The starting design is a 119-residue nanobody directed at a bacterial ferrous iron transporter FeoA-like domain-containing protein.

Target sequence: MAERVISAKDLRRGMRARIESVGDEEALHTRLLELGLIPGTEFKVTKIAPLGDPMELELRGYRLCVRQSEVECLRLVELD

Starting nanobody: EVQLVESGGGLVQPGGSLRLSCAASGRTSSIYAMGWFRQAPGQEREFVALILISDGSTDYSDSAKGRFTISRDNAKNTVYLQMNSLKPEDTGVYFCAALDRRLLKWAYWGQGTQVTVSS

Co-folded model of the target and the binder:
Amino acid sequence: MAERVISAKDLRRGMRARIESVGDEEALHTRLLELGLIPGTEFKVTKIAPLGDPMELELRGYRLCVRQSEVECLRLVELD
Amino acid sequence: EVQLVESGGGLVQPGGSLRLSCAASGRTSSIYAMGWFRQAPGQEREFVALILISDGSTDYSDSAKGRFTISRDNAKNTVYLQMNSLKPEDTGVYFCAALDRRLLKWAYWGQGTQVTVSS
């Protein structure tokens, strides 16, 4: 189906997405590298806490918890 | 400051296999990941596969999963894309790319190698 561009605030439990690009805020780049969240990464949202933060992503065979502030700069493409 | 040279493209029959290589040189310490992209005529360039330099973990597009394998040889600064069960829709120019660790962008690109899958 058609690819849809979304941001981290659009993520819901069960969604799959690919990171298309990251924003220009270099302060977040070190953290994104530590989390392994780079352009080309595909992930699935497995959990979102009741307040919307943190959320759990599954990628490359492991799971990772992130806060909205850590991933708000990502430009994402929703996958079906 | 990083140069990427692809090789291994060619003509292959449907169902065949092909192995692409990409040698990296220059300031390779700036590279966090290497990957492969492809572009068919009249189409946008699309992601195929990546491998992280630090731990060798990999990620694939849906179209590549189960048929393509990315790997690397640390001693040679070279990554490979093994392509099996090739289909005509895999035809295109395959580009090697490297992700700059500071910019978090695919900042370095090779010139591309043609892969043609046809009878």

Residues are numbered sequentially along each chain, not by an antibody scheme. The binder's CDR3 sets L104 against target V22, H29, L32 and L33, while all three CDRs gather around target I38. CDR2 also reaches target R60, and framework residues D62 and K65 form salt bridges with target R16 and E42, respectively. Every structure and binding outcome here is computed rather than measured.

Each step changes the parent, meaning the best binder so far.

## Step 1: S57T and L103N

Does binding rise after S57T in CDR2 and L103N in CDR3?

Result: No, it is predicted to fall. In the parent, S57 only brushes target R60, and L103 only brushes target H29. The variant cannot be placed reliably on the target, a loss these faint contacts do not explain. The parent stays.

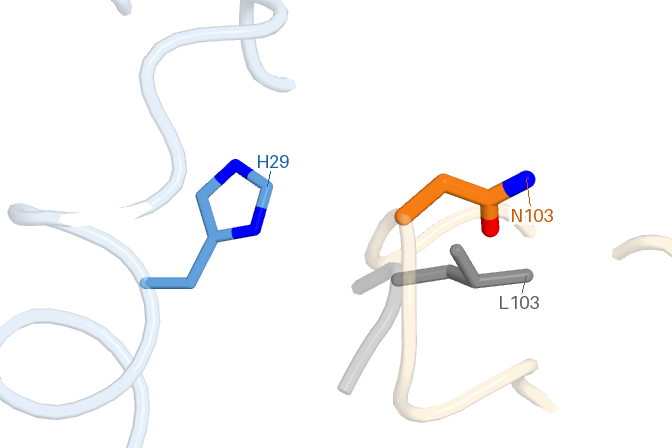
Binder change L103N near target H29, with the old side chain gray, the new one orange and the target blue. Here and below, any dashes link polar atoms that lie close in one sampled model; a bond that most other predictions lack is treated as absent in the text.

## Step 2: W106I

Would the W106I variant bind the target less well than the parent?

Result: Yes, less well, by prediction. W106 in CDR3 hydrogen-bonds to the backbone of target P39. Isoleucine has neither a side-chain donor nor a broad ring, which may be why no dependable pose emerges. W106 is kept.

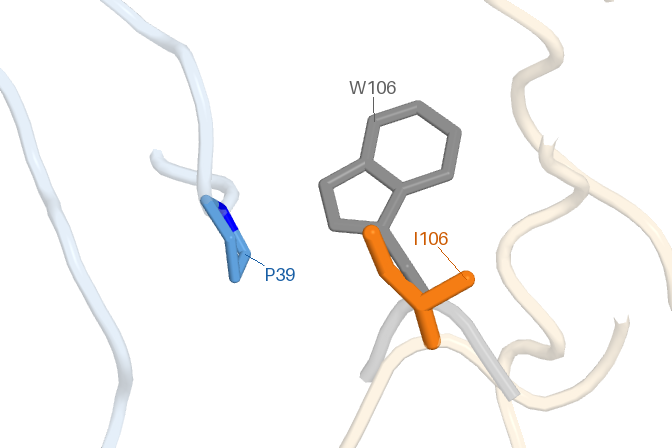
W106I beside target P39, with the variant laid onto the parent's pose.

## Step 3: Y32R

Is Y32R in CDR1 harmful or helpful?

Result: Harmful to predicted binding. Binder Y32 lies against target L33 and I38 and hydrogen-bonds to the L33 backbone. With arginine, the binder's placement becomes uncertain, plausibly because a charge suits this hydrophobic patch poorly. The change is dropped.

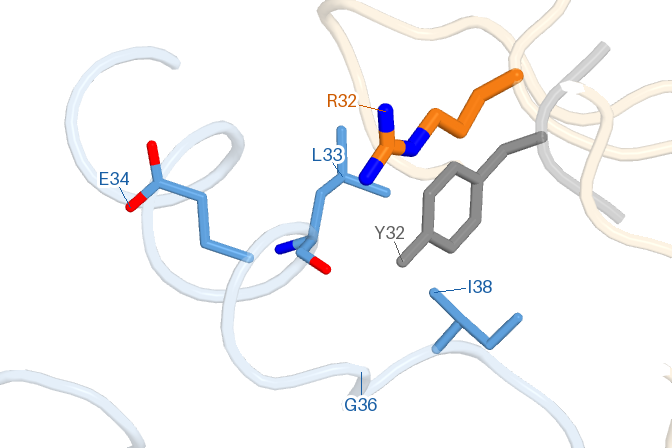
Y32R with target L33, E34, G36 and I38.

## Step 4: L99V and K105R

Do L99V and K105R, both in CDR3, give the target a stronger partner than the parent?

Result: No, a weaker one is predicted. Binder L99 rests on target I38 and P39, and binder K105 forms a salt bridge with target D24. Valine shortens the hydrophobic reach and arginine reshapes the charged tip. Either could explain why the variant has no clear pose, and neither is kept.

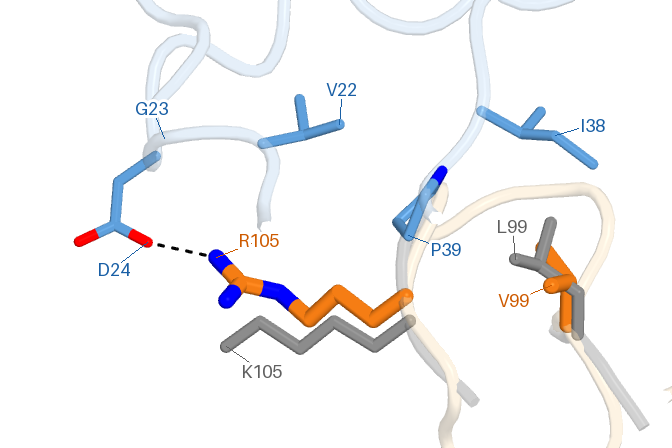
L99V and K105R with target D24, I38 and P39.

## Step 5: L52V and L104Q

Should I worry that L52V and L104Q might wreck binding?

Result: Yes, binding is predicted to worsen. L52 in CDR2 only grazes target I38 and R60, whereas binder L104 nestles among target V22, H29, L32 and L33. No reliable complex results. A polar amide in that largely hydrophobic site is the likelier cause, though the changes are not separated. The parent stands.

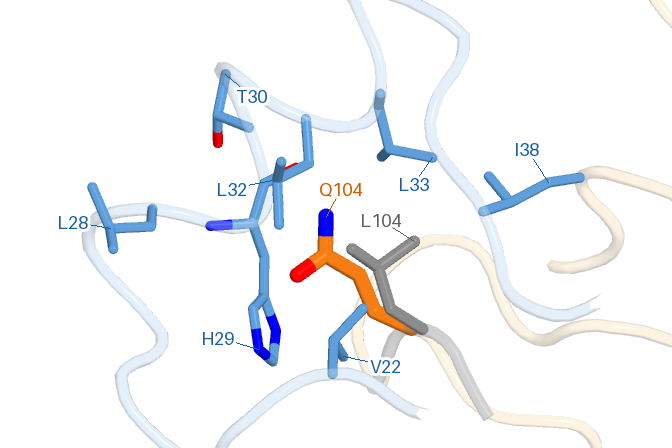
L104Q laid onto the parent's pose, among target V22, H29, L32 and L33.

## Step 6: R102K

Is binding increased, decreased or unchanged by R102K in CDR3?

Result: About unchanged, as computed. Binder R102 hydrogen-bonds to target H29 through its own backbone, and K102 does the same. Keeping both that bond and the positive charge probably explains the tie. The parent retains R102.

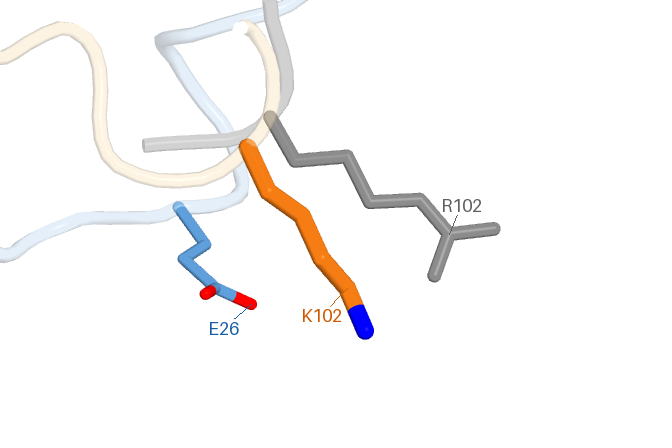
R102K near target E26.

## Step 7: L104E

Does binding rise after L104E?

Result: No, predicted binding falls. This time binder L104 changes alone, and that is enough to leave the pose in doubt. Burying a carboxylate against target V22, L32 and L33 would mean stripping away its water, a cost leucine largely avoids. Leucine stays.

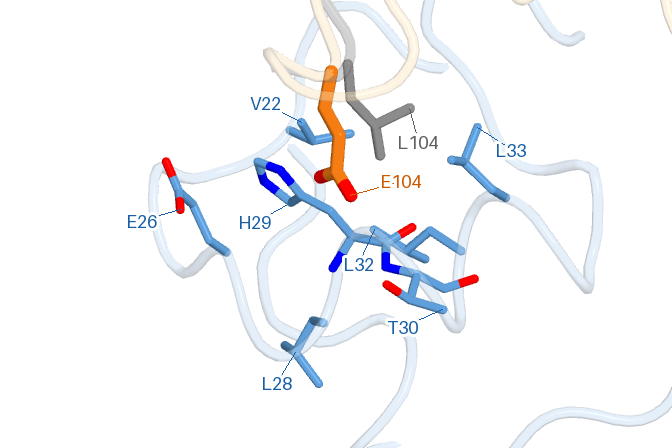
L104E laid onto the parent's pose, with target V22, E26, H29, L32 and L33.

## Step 8: Y32W and L52T

Would a variant with Y32W and L52T bind less well than the parent?

Result: No, it is expected to bind about as well. Binder W32 still covers target L33 and I38 but loses tyrosine's hydrogen bond to the L33 backbone. Binder T52 skims only target I38, while binder L104 gains contact with target I38 and P39. The lost bond seems either dispensable or offset by the new packing. Neither change is adopted.

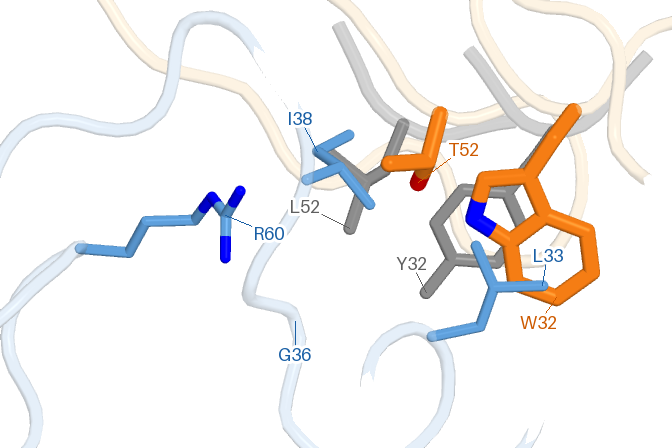
Y32W and L52T with target L33, G36, I38 and R60.

## Step 9: L99F and L104K

Are L99F and L104K together harmful or helpful?

Result: Harmful, according to the prediction. Phenylalanine adds bulk where binder L99 meets target I38 and P39, and lysine brings a charge to the hydrophobic site of binder L104. Either may be why the variant finds no convincing position. Both are discarded.

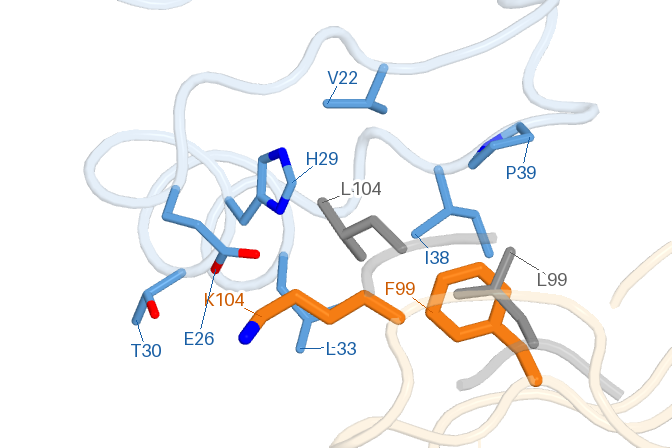
L99F and L104K with target V22, H29, L33, I38 and P39.

## Step 10: Y32P

Does Y32P give the target a stronger partner than the parent?

Result: Yes, a far stronger one is predicted, and it becomes the parent. Binder P32 still touches target L33 but gives up the hydrogen bond and the contact with target I38. In CDR3, R101 now meets target L33 and L104 reaches target I38, while L99 loses target P39. The contacts alone do not explain so large a gain. Perhaps the small, rigid proline steadies CDR1 and leaves CDR3 room to settle.

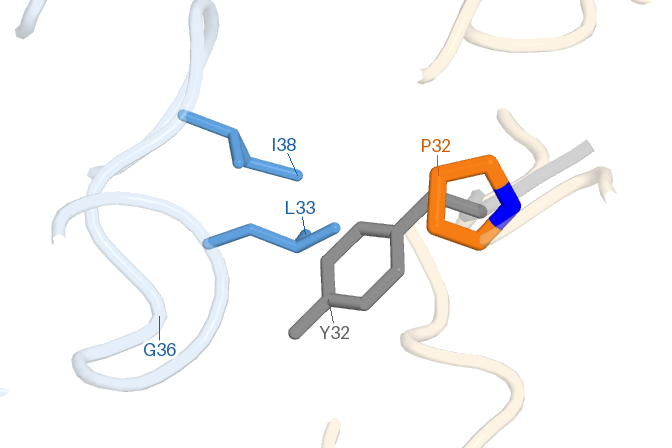
Y32P with target L33, G36 and I38.

## Step 11: D59Q and L103T

Is there reason to fear for binding with D59Q in CDR2 and L103T in CDR3?

Result: Yes, it is predicted to weaken. In the new parent, D59 touches target T41, hydrogen-bonds to the backbone of target E42 despite their like charges, and forms a salt bridge with target R60. Q59 keeps only the T41 contact. Binder position 103 remains marginal, and binder L104 loses target I38. The missing polar bonds are a plausible cause, though L103T may contribute. The parent stays.

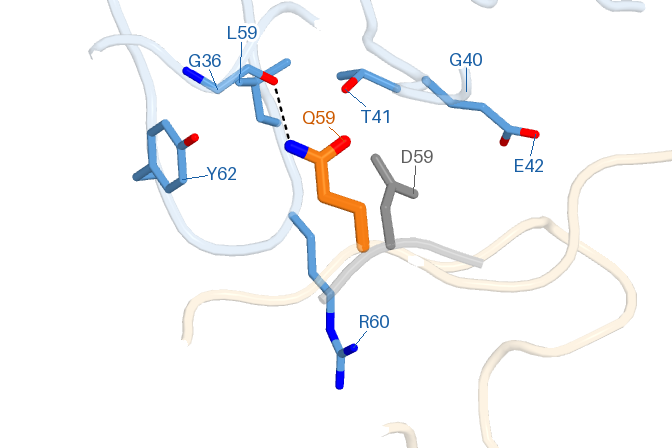
D59Q with target T41, E42 and R60.

## Step 12: R101H and W106Y

Do R101H and W106Y leave binding increased, decreased or unchanged?

Result: Increased, by prediction, and both changes carry forward into a new parent. Binder Y106 preserves the hydrogen bond to the backbone of target P39 and also presses against that residue. Binder H101 retains little of arginine's contact with target L33, and binder R102 loses a salt bridge to target E26.

Elsewhere, binder F47 and the backbone of binder Y60 pick up target R18, and binder L52 meets target R60. The gain may reflect better seating across the interface, and it cannot be assigned to either change alone.

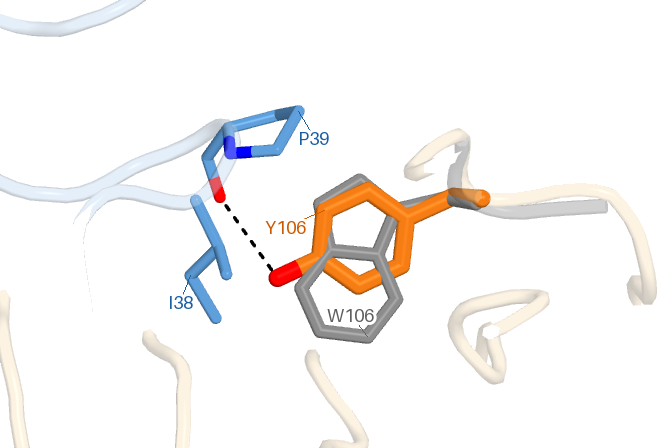
W106Y with target I38 and P39.

## Step 13: L103V and L104V

Does binding rise after L103V and L104V?

Result: No, computed binding falls. Binder V104 keeps target V22, H29, L33 and I38 but no longer reaches target L32, suggesting that valine is too short to fill the site. Binder V103 also loses a faint touch on target E26. Both leucines remain.

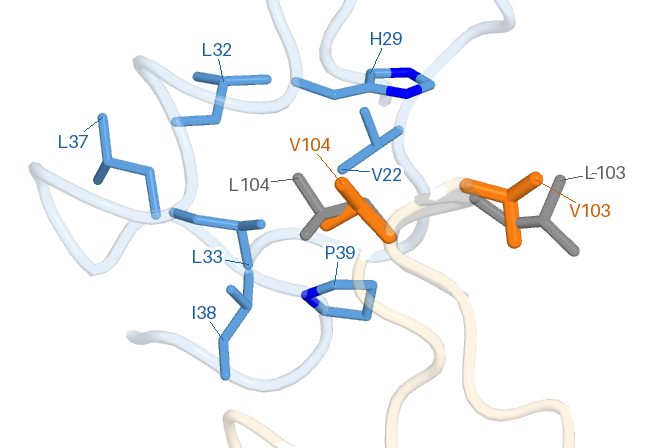
L103V and L104V with target V22, H29, L32, L33 and I38.

## Step 14: D59Q and K105L

Would a variant with D59Q and K105L bind less well than the parent?

Result: Yes, far less well, as modelled. Binder Q59 holds the backbone of target E42 and touches target T41, but lacks the salt bridge to target R60. Binder L105 forfeits the bridge to target D24 and makes no lasting contact. The binder also loses its Y60 bond to target R18 and its L104 contact with target I38. Removing both charge pairs probably drives the drop, and the parent is retained.

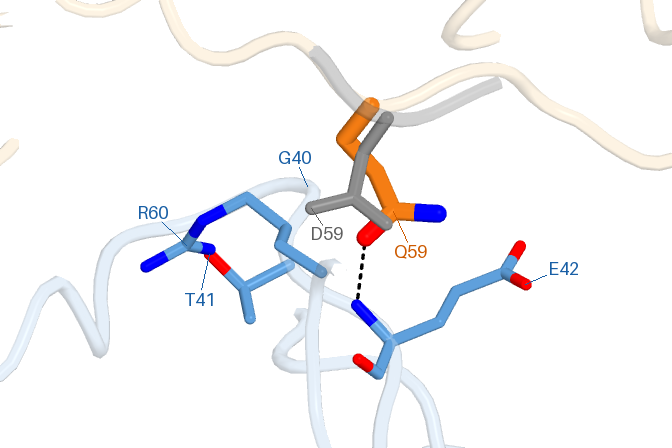
D59Q with target G40, T41, E42 and R60.

## Step 15: L52F and R102P

Is the pairing of L52F with R102P harmful or helpful?

Result: Very harmful to predicted binding. Binder F52 keeps target I38 and R60 and adds G36, and binder P102 keeps the backbone bond to target H29. Yet the nanobody moves on the target, and its Y60 lets go of target R18. A bulkier ring or a stiffer CDR3 could cause that movement. Neither change is kept.

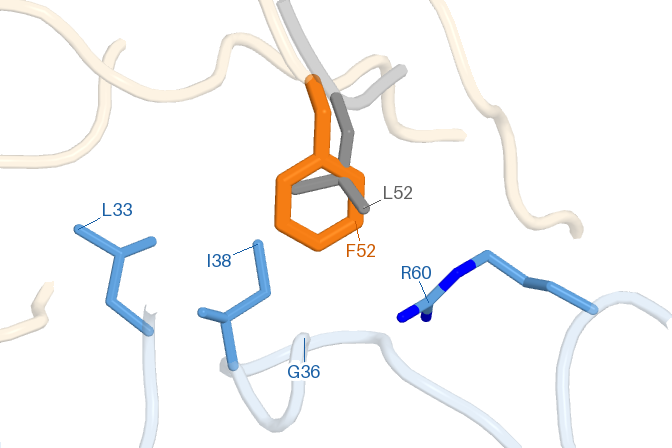
L52F with target L33, G36, I38 and R60.

## Step 16: P32K and L99F

Do P32K and L99F give the target a stronger partner than the parent?

Result: No, a far weaker one is expected. Binder P32 sits on target L33, and binder L99 on target I38 and P39, while the variant has no trustworthy pose. A charge at position 32 echoes step 3, and bulk at 99 echoes step 9, so either may be responsible. The parent stands.

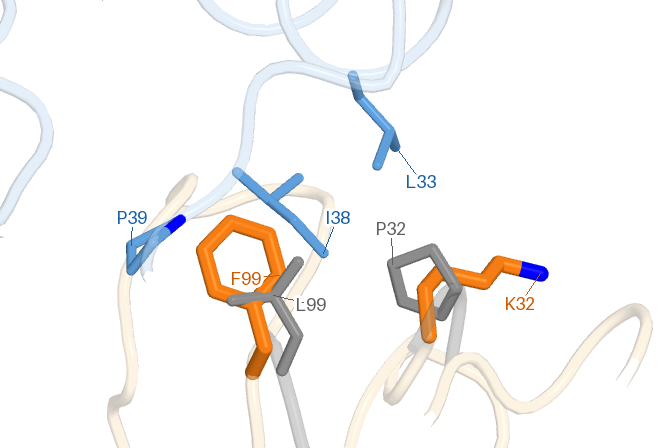
P32K and L99F with target L33, I38 and P39.

## Step 17: R102Y and Y106R

Should I worry about what R102Y and Y106R do to binding?

Result: Yes, it is predicted to worsen sharply. The variant cannot be positioned with confidence. Binder R102 holds target H29 through its backbone, which tyrosine could also do. Suspicion therefore leans toward replacing the ring of binder Y106 on target P39 with a flexible, charged chain, though that is not tested alone. Both changes are dropped.

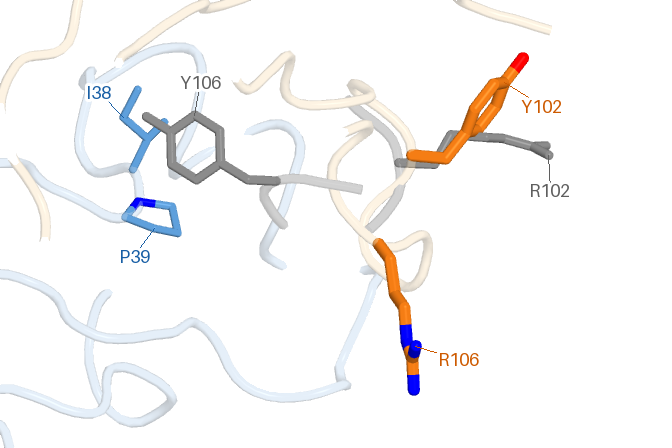
R102Y and Y106R laid onto the parent's pose, with target I38 and P39.

## Step 18: L104R

Is binding increased, decreased or unchanged by L104R?

Result: Greatly decreased, as computed. Binder L104 is surrounded by target V22, H29, L32, L33 and I38, and arginine yields no credible complex. Although target D24 and E26 lie nearby, the site appears to reject a positive charge as it does the negative one in step 7. L104 stays.

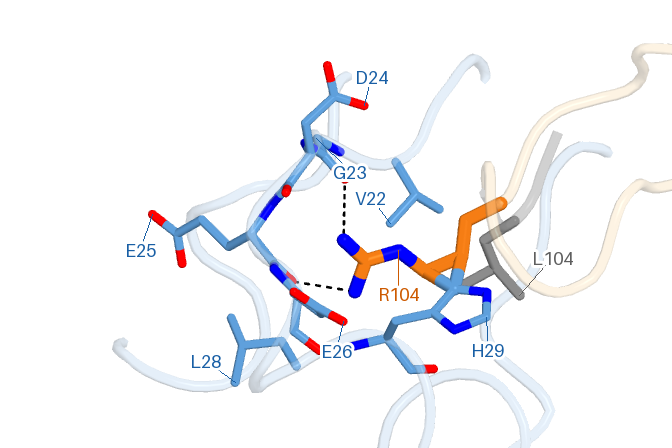
L104R with target V22, D24, E26 and H29.

## Step 19: L103P and L104M

Does binding rise after L103P and L104M?

Result: No, it is predicted to fall steeply. Binder M104 gains target P39 and a backbone bond to target H29, but leaves target V22 and L33. Binder P103 remains peripheral, and the backbone bonds from binder R102 to target H29 and binder Y60 to target R18 disappear. Proline may distort the loop, or methionine may fit less snugly. The parent is unchanged.

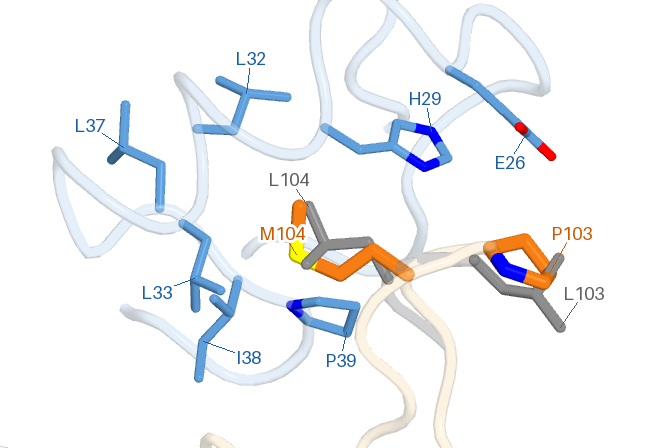
L103P and L104M with target E26, H29, L32, L33, I38 and P39.

## What does this target want from a binder?

The best design is the one from step 12, carrying Y32P, R101H and W106Y. It is predicted to bind far better than the start, with moderate confidence in the modelled interface.

Final nanobody: EVQLVESGGGLVQPGGSLRLSCAASGRTSSIPAMGWFRQAPGQEREFVALILISDGSTDYSDSAKGRFTISRDNAKNTVYLQMNSLKPEDTGVYFCAALDHRLLKYAYWGQGTQVTVSS

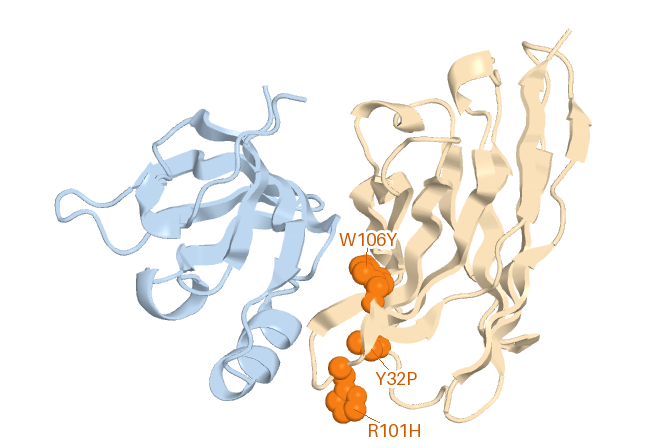
The final complex, with the target pale blue, the binder pale orange and the side chains changed by Y32P, R101H and W106Y as orange spheres.

The predictions favor a closely fitted hydrophobic center. Leucine at binder position 104 fills the site formed by target V22, H29, L32, L33 and I38, and every variant replacing it fares worse. Binder position 32 does best with compact proline against target L33. Binder position 106 appears to want an aromatic ring that can hydrogen-bond to the backbone of target P39, with tyrosine, alongside H101, doing best. Binder leucines 50, 52 and 99 complete the cover over target I38.

Around that center, the favored design pairs charges: binder D59, K105, D62 and K65 meet target R60, D24, R16 and E42, respectively, although the two framework pairs are untested. Binder position 102 holds target H29 through its backbone and tolerates lysine in the starting design.

The predictions argue against charge at binder positions 32 and 104 and against losing the ring at 106. Less certainly, because the evidence comes from paired changes, they also discourage removing the charges at 59 and 105, resizing L99, enlarging L52 and placing proline at 102 or 103.